# Designing an antibody against an excisionase

The target is an excisionase from Microbacteriaceae, or possibly one domain of it. The site spans several helices and the loops beside them.

Target sequence: MTSLHNSQTPTRTWLRYAEAASYLGTSERQLRRLVADKKIGHTKLGLHTLFSPDQLDAYIEARTFTPEQQS

Starting antibody Fv: VH: QVQLVQSGSELKKPGASVKVSCKASGYTFTESRMNWVRQAPGQGLEWMGWILPSSGRTTYAQGFTGRFVFSLDTSVSTAYLQISSLKAEDTAVYYCARTQYHLDDSGNPYPFLEVWGQGTTVTVSS VL: DIQMTQSPSTLSASVGDRVTITCRASQSIYSRLAWYQQKPGKAPKLLIYKASTLASGVPSRFSGSGSGTEFTLTISSLQPDDFATYYCQQTLSNPSTFGQGTKLEIK

In silico complex, binder last:
Amino acid sequence: MTSLHNSQTPTRTWLRYAEAASYLGTSERQLRRLVADKKIGHTKLGLHTLFSPDQLDAYIEARTFTPEQQS
Amino acid sequence: QVQLVQSGSELKKPGASVKVSCKASGYTFTESRMNWVRQAPGQGLEWMGWILPSSGRTTYAQGFTGRFVFSLDTSVSTAYLQISSLKAEDTAVYYCARTQYHLDDSGNPYPFLEVWGQGTTVTVSS
Amino acid sequence: DIQMTQSPSTLSASVGDRVTITCRASQSIYSRLAWYQQKPGKAPKLLIYKASTLASGVPSRFSGSGSGTEFTLTISSLQPDDFATYYCQQTLSNPSTFGQGTKLEIK
């Protein structure tokens, strides 16, 4: 999987179902279910469904209840 | 296979700076958070924080919000840890480690650190 | 911050022994716990994630249990390769935290 093009600065990487499922440690079937149920952020580009790491991280954070943080 | 290769050991004097590199291969560098973990001699593991290569966003643990800077160069799939104004107490082995997730049947995420660099020893002495 | 406390700090055992290492969290981490093995001069190696799921390539004599605040790592029949330091890590919230380690020594 190759998505890198930005030298010295971060760039947005788009993942397809296979890569996004791998990122989450799940199957494509489960990920397609999450998309169909509108439980995970994604981006439509024509006929393609794409995910950024930020969208996948937002899912992860929303499903990981973090106890109240104290400074 | 997924691999993290770190730069070699460093011997520094107090007040100097050091930049440790961590080169990733076997996966798309921008798809995973890179963690930094410190281990002082004879001590346990201490999580320093992470950087997200896709955006450059960082999180630092409380004790690492000053002289420690995470950075990256996506063109060579490399993460960096820079430590400025080195002190003797910075003497340690520094590891990079990539975050992996597992999603259970209910969609709950479980993070862990499966792939680690070999470690870089930084020694600060007068 | 979530504090992780391991016990014992040092454990002496013989080949063939069954050993148990305990990790306690200062608040519930559900099952967001990983176990690592570290030998001198080497990087930590993942043993267990999600409290009880064995990582790929890890011998079946290793097992993990627990949820909430109390977790155990068990080695059912200690082998010479198992003498190392063991760490637990909570992965629920930032900052992620490790236990202080348990050094498993040959008796």

Residues are numbered sequentially along each chain. All structures and binding outcomes here are computed predictions, not measurements. Each design is made from and compared with the template, the best design so far.

## The heavy-chain loops and light-chain CDR-L3

The starting antibody has no reliable pose, so its contacts are unknown. Does replacing heavy-chain Gly107 with Arg, in CDR-H3, strengthen, weaken or preserve binding?

It weakens binding, by this estimate. The pose remains uncertain and offers no explanation.

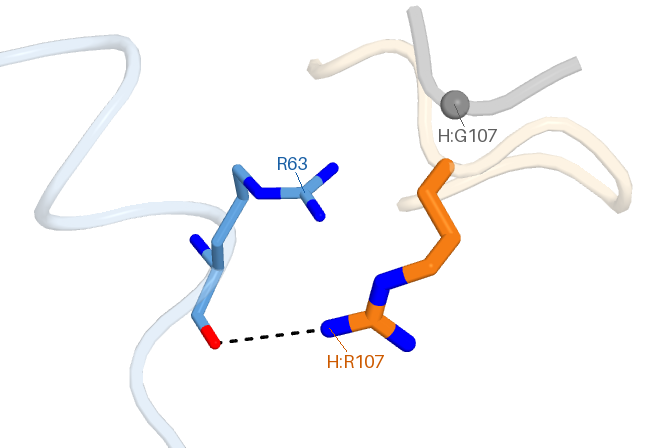
Heavy-chain Gly107 to Arg is overlaid near target Arg63, with the old residue gray, the new one orange and the target blue. These views use one predicted model apiece and draw its polar contacts as dashes; the text follows the consensus of the predictions, so the two can differ.

Should we prioritize a design combining heavy-chain Gly56 to Lys (CDR-H2) and Leu103 to Asp (CDR-H3) with light-chain Leu92 to Phe and Ser93 to Pro (CDR-L3)?

No, predicted binding falls. With four replacements and no settled pose, none can be singled out.

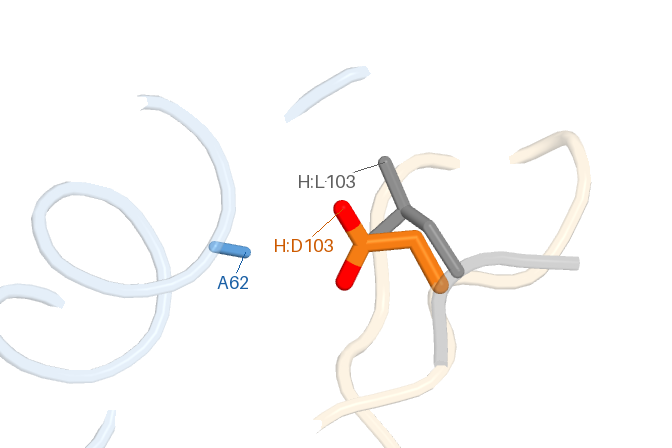
Heavy-chain Leu103 to Asp is overlaid near target Ala62.

Does binding strengthen with heavy-chain Glu31 to Arg and Ser32 to Ala (CDR-H1), heavy-chain Pro109 to Arg (CDR-H3) and light-chain Leu92 to Ile?

No, modelled binding gets weaker, again without dependable contacts to interpret.

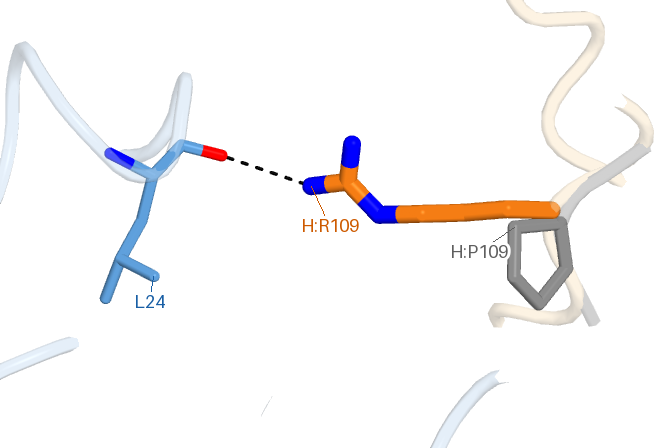
Heavy-chain Pro109 to Arg is overlaid near target Leu24.

Is binding impaired by heavy-chain Asp104 to Gln, which removes a negative charge from CDR-H3?

Yes, it is predicted to be. The antibody still cannot be placed reliably, and the starting sequence remains the template.

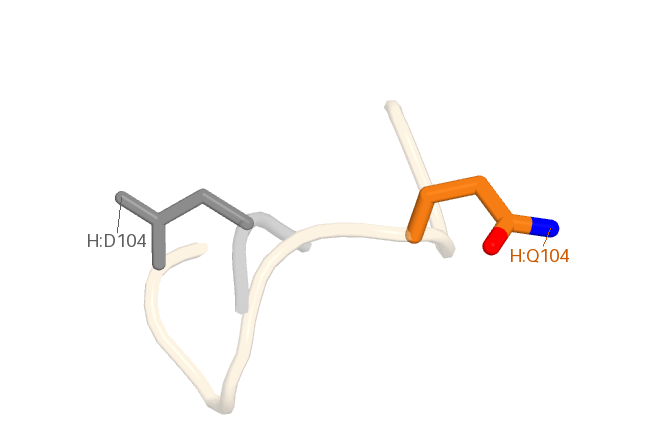
Heavy-chain Asp104 to Gln is overlaid, with no target residue close enough to draw.

Heavy-chain Glu31 to Ile exchanges an acid for a branched hydrocarbon in CDR-H1. What is the best estimate of its effect?

Predicted binding strengthens greatly, and this design becomes the template. A defined pose appears, with Ile31 resting against target Leu15, Tyr23 and Pro53 and its backbone hydrogen bonding to Tyr23. This largely nonpolar patch probably suits a side chain that can be buried without stripping water from a charge.

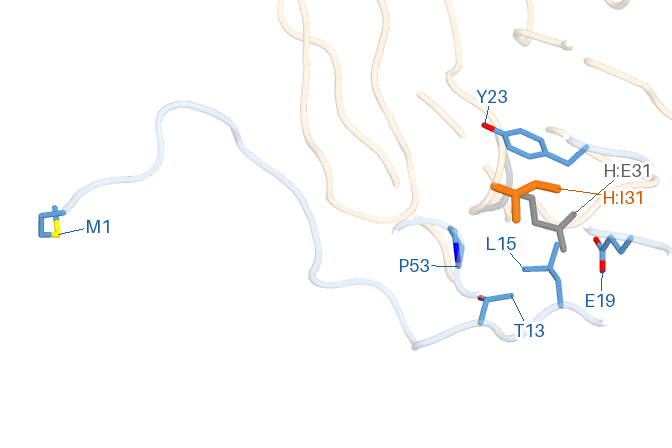
Heavy-chain Glu31 to Ile is shown with target Leu15, Glu19, Tyr23 and Pro53.

## The light-chain contacts and CDR-H3

Light-chain Leu92 only grazes target Thr64 and Phe65. Does Leu92 to Gln deserve priority?

Yes, computed binding rises, and Gln92 joins the template. It grazes the same two residues, so the contacts do not explain the gain.

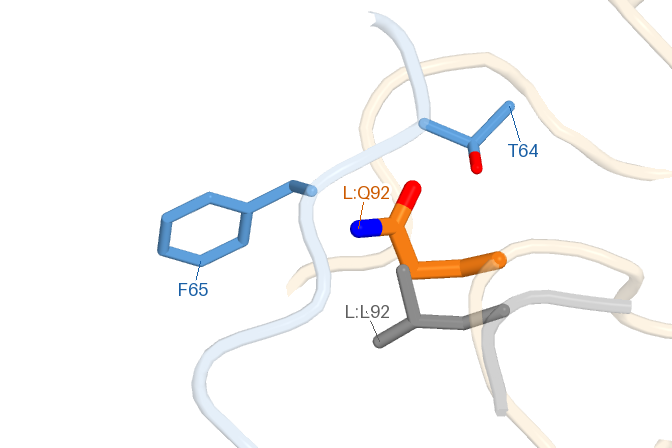
Light-chain Leu92 to Gln is shown beside target Thr64 and Phe65.

Heavy-chain Leu103 nestles against target Leu24, Thr26 and Tyr59, and its backbone hydrogen bonds to those of Leu24 and Gly25. Does Leu103 to Gln strengthen binding?

No, predicted binding gets far weaker, and the pose becomes uncertain. Glutamine could make the same backbone bonds, so the likely loss is leucine's nonpolar packing, which may hold the loop in place.

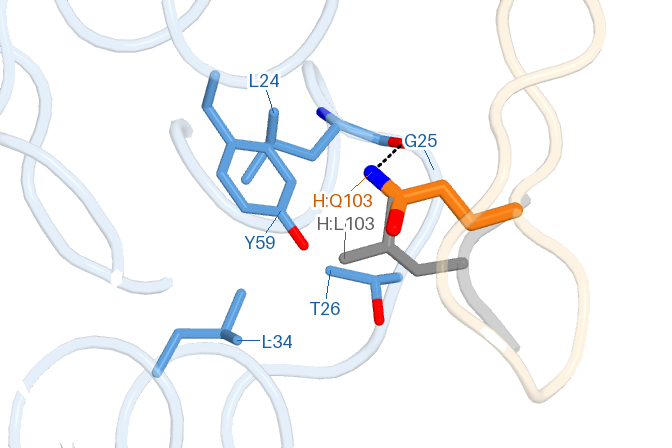
Heavy-chain Leu103 to Gln is shown among target Leu24, Gly25, Thr26, Leu34 and Tyr59.

Light-chain Asn94, in CDR-L3, brushes target Glu68 and Gln69. Is binding impaired by Asn94 to Arg?

No, predicted binding is roughly preserved, and the template keeps Asn94. The arginine forms a salt bridge with target Glu61, but the cost of drawing both charges out of water may cancel the benefit.

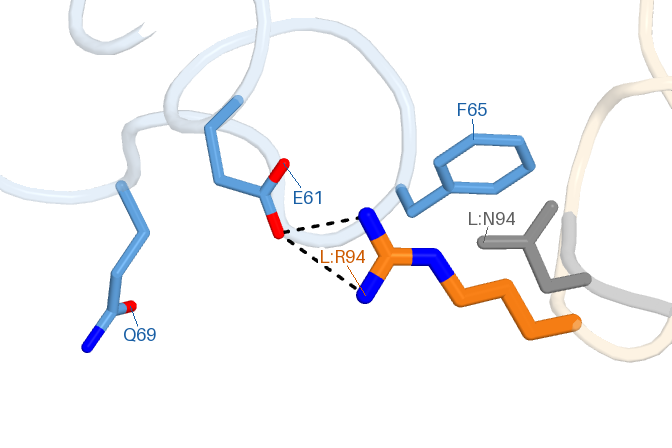
Light-chain Asn94 to Arg is shown with target Glu61, Phe65 and Gln69.

Light-chain Arg32, in CDR-L1, hydrogen bonds to the backbone of target Arg63. Would Arg32 to Pro strengthen, weaken or preserve binding?

It weakens binding, by this estimate. Proline makes no lasting contact, and the pose shifts. Heavy-chain Tyr101 and Gly107 gain backbone hydrogen bonds to target Gly25 and Arg63, respectively, but these apparently cannot offset the lost arginine bond or proline's constraint on the loop.

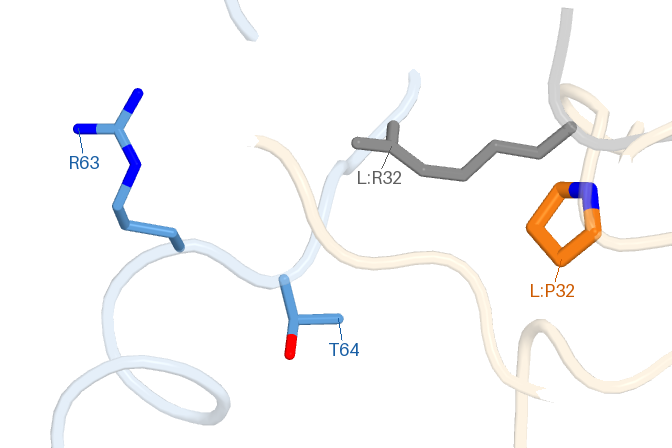
Light-chain Arg32 to Pro is shown beside target Arg63 and Thr64.

Heavy-chain Met34 has no stable target contact, His102 skims target Leu24 and Gly25, and the Ser106 backbone hydrogen bonds to target Arg63. Light-chain Gln92 grazes target Thr64 and Phe65. Should we prioritize heavy-chain Met34 to Ile, His102 to Tyr and Ser106 to Asp together with light-chain Gln92 to Val?

No, expected binding falls. Asp106 loses the bond to target Arg63, and heavy-chain Leu52 loses its packing against target Asp57, while contacts at the other replaced positions are unchanged. Either loss could matter, but no replacement is isolated.

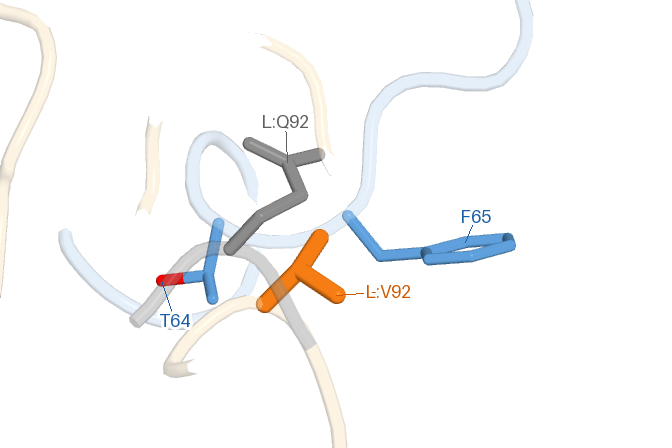
Light-chain Gln92 to Val is shown beside target Thr64 and Phe65.

## Around CDR-H2 and CDR-H1

In heavy-chain CDR-H2, Ser54 lies against target Pro53, Ser55 brushes target Pro10 and Asp54, and Gly56 just reaches Pro10. The backbone of heavy-chain Asp105 hydrogen bonds to target Gln30. Do Ser54 to Thr, Ser55 to Ile, Gly56 to Gln and Asp105 to Pro together strengthen binding?

No, modelled binding gets far weaker. Thr54 and Pro105 keep the old contacts, the faint ones with target Pro10 vanish, and light-chain Arg32 gains a bond to the backbone of target Thr64. Such small changes do not explain the drop, though losing a glycine or adding a proline might strain the loops.

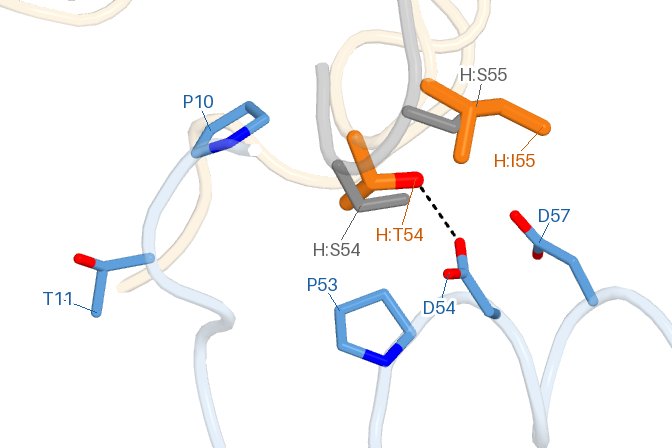
Heavy-chain Ser54 to Thr and Ser55 to Ile are shown with target Pro10, Thr11, Pro53, Asp54 and Asp57.

Heavy-chain Ser32 just reaches target Tyr23, Met34 has no lasting contact, and Leu52 rests on target Asp57. Light-chain Asn94 brushes target Glu68 and Gln69. Is binding impaired by combining heavy-chain Ser32 to Asn, Met34 to Ile and Leu52 to Phe with light-chain Asn94 to Arg?

Not at all; predicted binding is enhanced, and all four enter the template. Asn32 packs against target Tyr23, Phe52 spans target Pro53, Asp54 and Asp57, and Arg94 forms its salt bridge with target Glu61. Ile34 makes no steady contact. Since Arg94 alone changed little, broader heavy-chain packing is a plausible reason, although the credit cannot be divided.

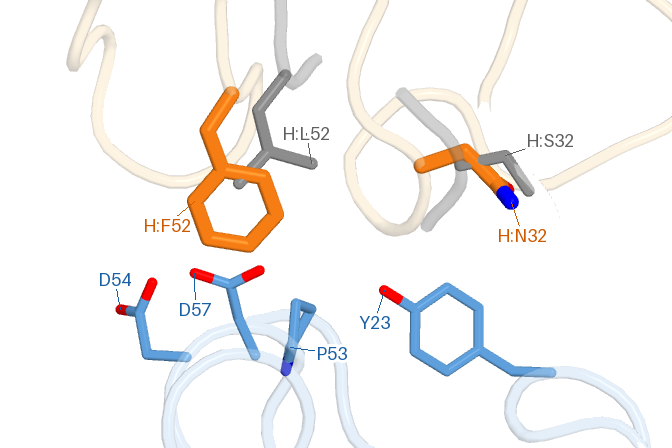
Heavy-chain Leu52 to Phe and Ser32 to Asn are shown with target Tyr23, Pro53, Asp54 and Asp57.

Heavy-chain Ile31 sits against target Leu15, Tyr23 and Pro53. In this template, does Ile31 to Glu strengthen, weaken or preserve binding?

It weakens binding greatly, by this estimate, so Ile31 stays. Glutamate only grazes target Glu19 and Tyr23, the pose shifts, and heavy-chain Phe52 loses its packing against target Asp54. Lost nonpolar contact is the likely cause, perhaps compounded by repulsion from Glu19.

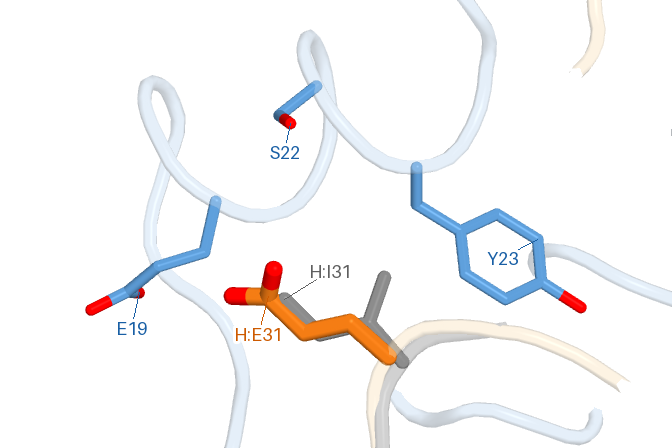
Heavy-chain Ile31 to Glu is overlaid near target Glu19, Ser22 and Tyr23.

## The two CDR3 loops

Heavy-chain Ser106 now skims target Gln30, and light-chain Gln92 grazes target Thr64 and Phe65. Neither heavy-chain Phe112 nor light-chain Pro95 touches the target consistently. Should we prioritize heavy-chain Ser106 to Asp and Phe112 to Ser with light-chain Gln92 to Phe and Pro95 to Thr?

Yes, computed binding rises, and this design becomes the template. Phe92 packs against target Phe65, and their backbones hydrogen bond. Thr95 brushes target Pro67, Asp106 skims target Gln30, and Ser112 has no stable contact. The pose shifts, with heavy-chain Arg57 gaining packing and a salt bridge at target Glu61, and heavy-chain Gln100 bonding to the backbone of target Ser22.

The aromatic contact may help, but Phe92 and Asp106 each appear in an earlier combination predicted to bind worse, so the gain belongs to the set.

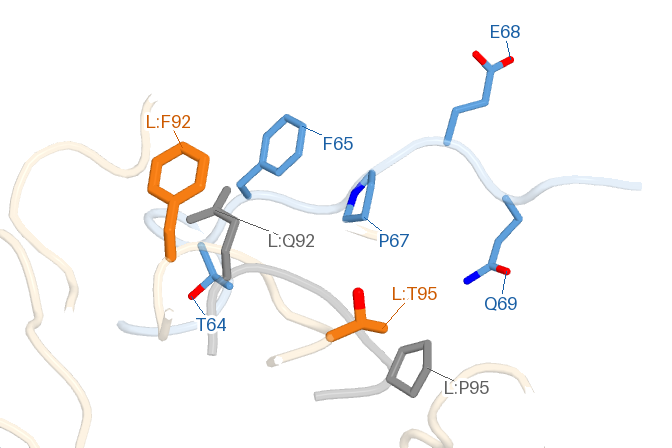
Light-chain Gln92 to Phe and Pro95 to Thr are shown with target Thr64, Phe65, Pro67, Glu68 and Gln69.

Heavy-chain Tyr101 lies against target Tyr23, Leu24 and Ile60 and shares a backbone hydrogen bond with target Gly25. Does Tyr101 to Gly strengthen binding?

No, predicted binding gets far weaker, and no reliable pose remains. Removing the ring probably uncovers a nonpolar surface, while glycine may also loosen the loop.

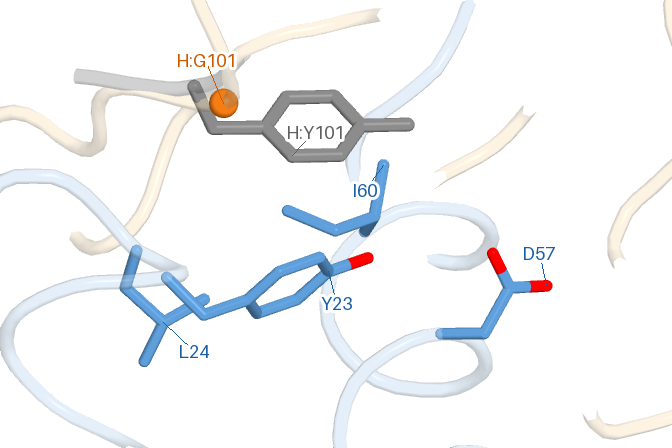
Heavy-chain Tyr101 to Gly is overlaid near target Tyr23, Leu24, Asp57 and Ile60.

## The whole interface

The best design carries heavy-chain Ile31, Asn32, Ile34, Phe52, Asp106 and Ser112 with light-chain Phe92, Arg94 and Thr95. It has a confidently modelled interface and is predicted to bind far better than the start.

Final sequence: VH: QVQLVQSGSELKKPGASVKVSCKASGYTFTINRINWVRQAPGQGLEWMGWIFPSSGRTTYAQGFTGRFVFSLDTSVSTAYLQISSLKAEDTAVYYCARTQYHLDDDGNPYPSLEVWGQGTTVTVSS VL: DIQMTQSPSTLSASVGDRVTITCRASQSIYSRLAWYQQKPGKAPKLLIYKASTLASGVPSRFSGSGSGTEFTLTISSLQPDDFATYYCQQTFSRTSTFGQGTKLEIK

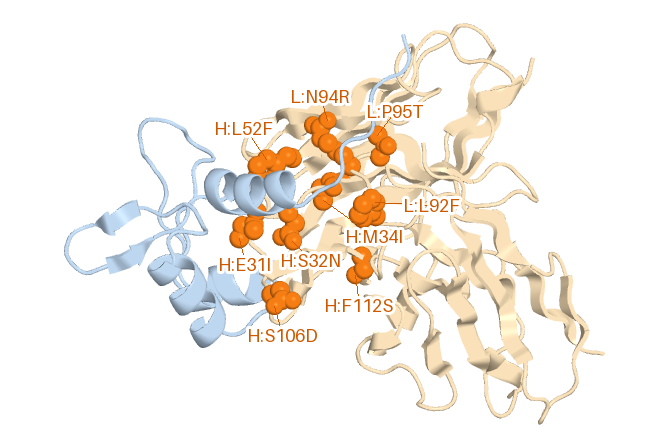
The final complex shows the target in pale blue and the binder in pale orange, with side chains that differ from the start as orange spheres.

The predictions favor three heavy-chain anchors, each supported by a single replacement. Position 31 needs an aliphatic side chain such as isoleucine against target Leu15 and Tyr23. Position 101 suits a large ring over target Tyr23, Leu24 and Ile60, and position 103 suits leucine against target Leu24, Thr26 and Tyr59. Light-chain Arg32, bonded to the target backbone, is also preferred over proline.

Less certainly, because they arrive in groups, the predictions favor heavy-chain Asn32 against target Tyr23, heavy-chain Phe52 over target Pro53, and light-chain Phe92 against target Phe65. Heavy-chain Arg33 and Arg57 pair with target Asp57 and Glu61, though the extra salt bridge from light-chain Arg94 brings no clear gain alone.

They disfavor glutamate at heavy-chain 31, glycine at 101 and glutamine at 103, as well as the combined changes at heavy-chain 54 to 56 and 105. Above all, they favor keeping the target's nonpolar patches covered.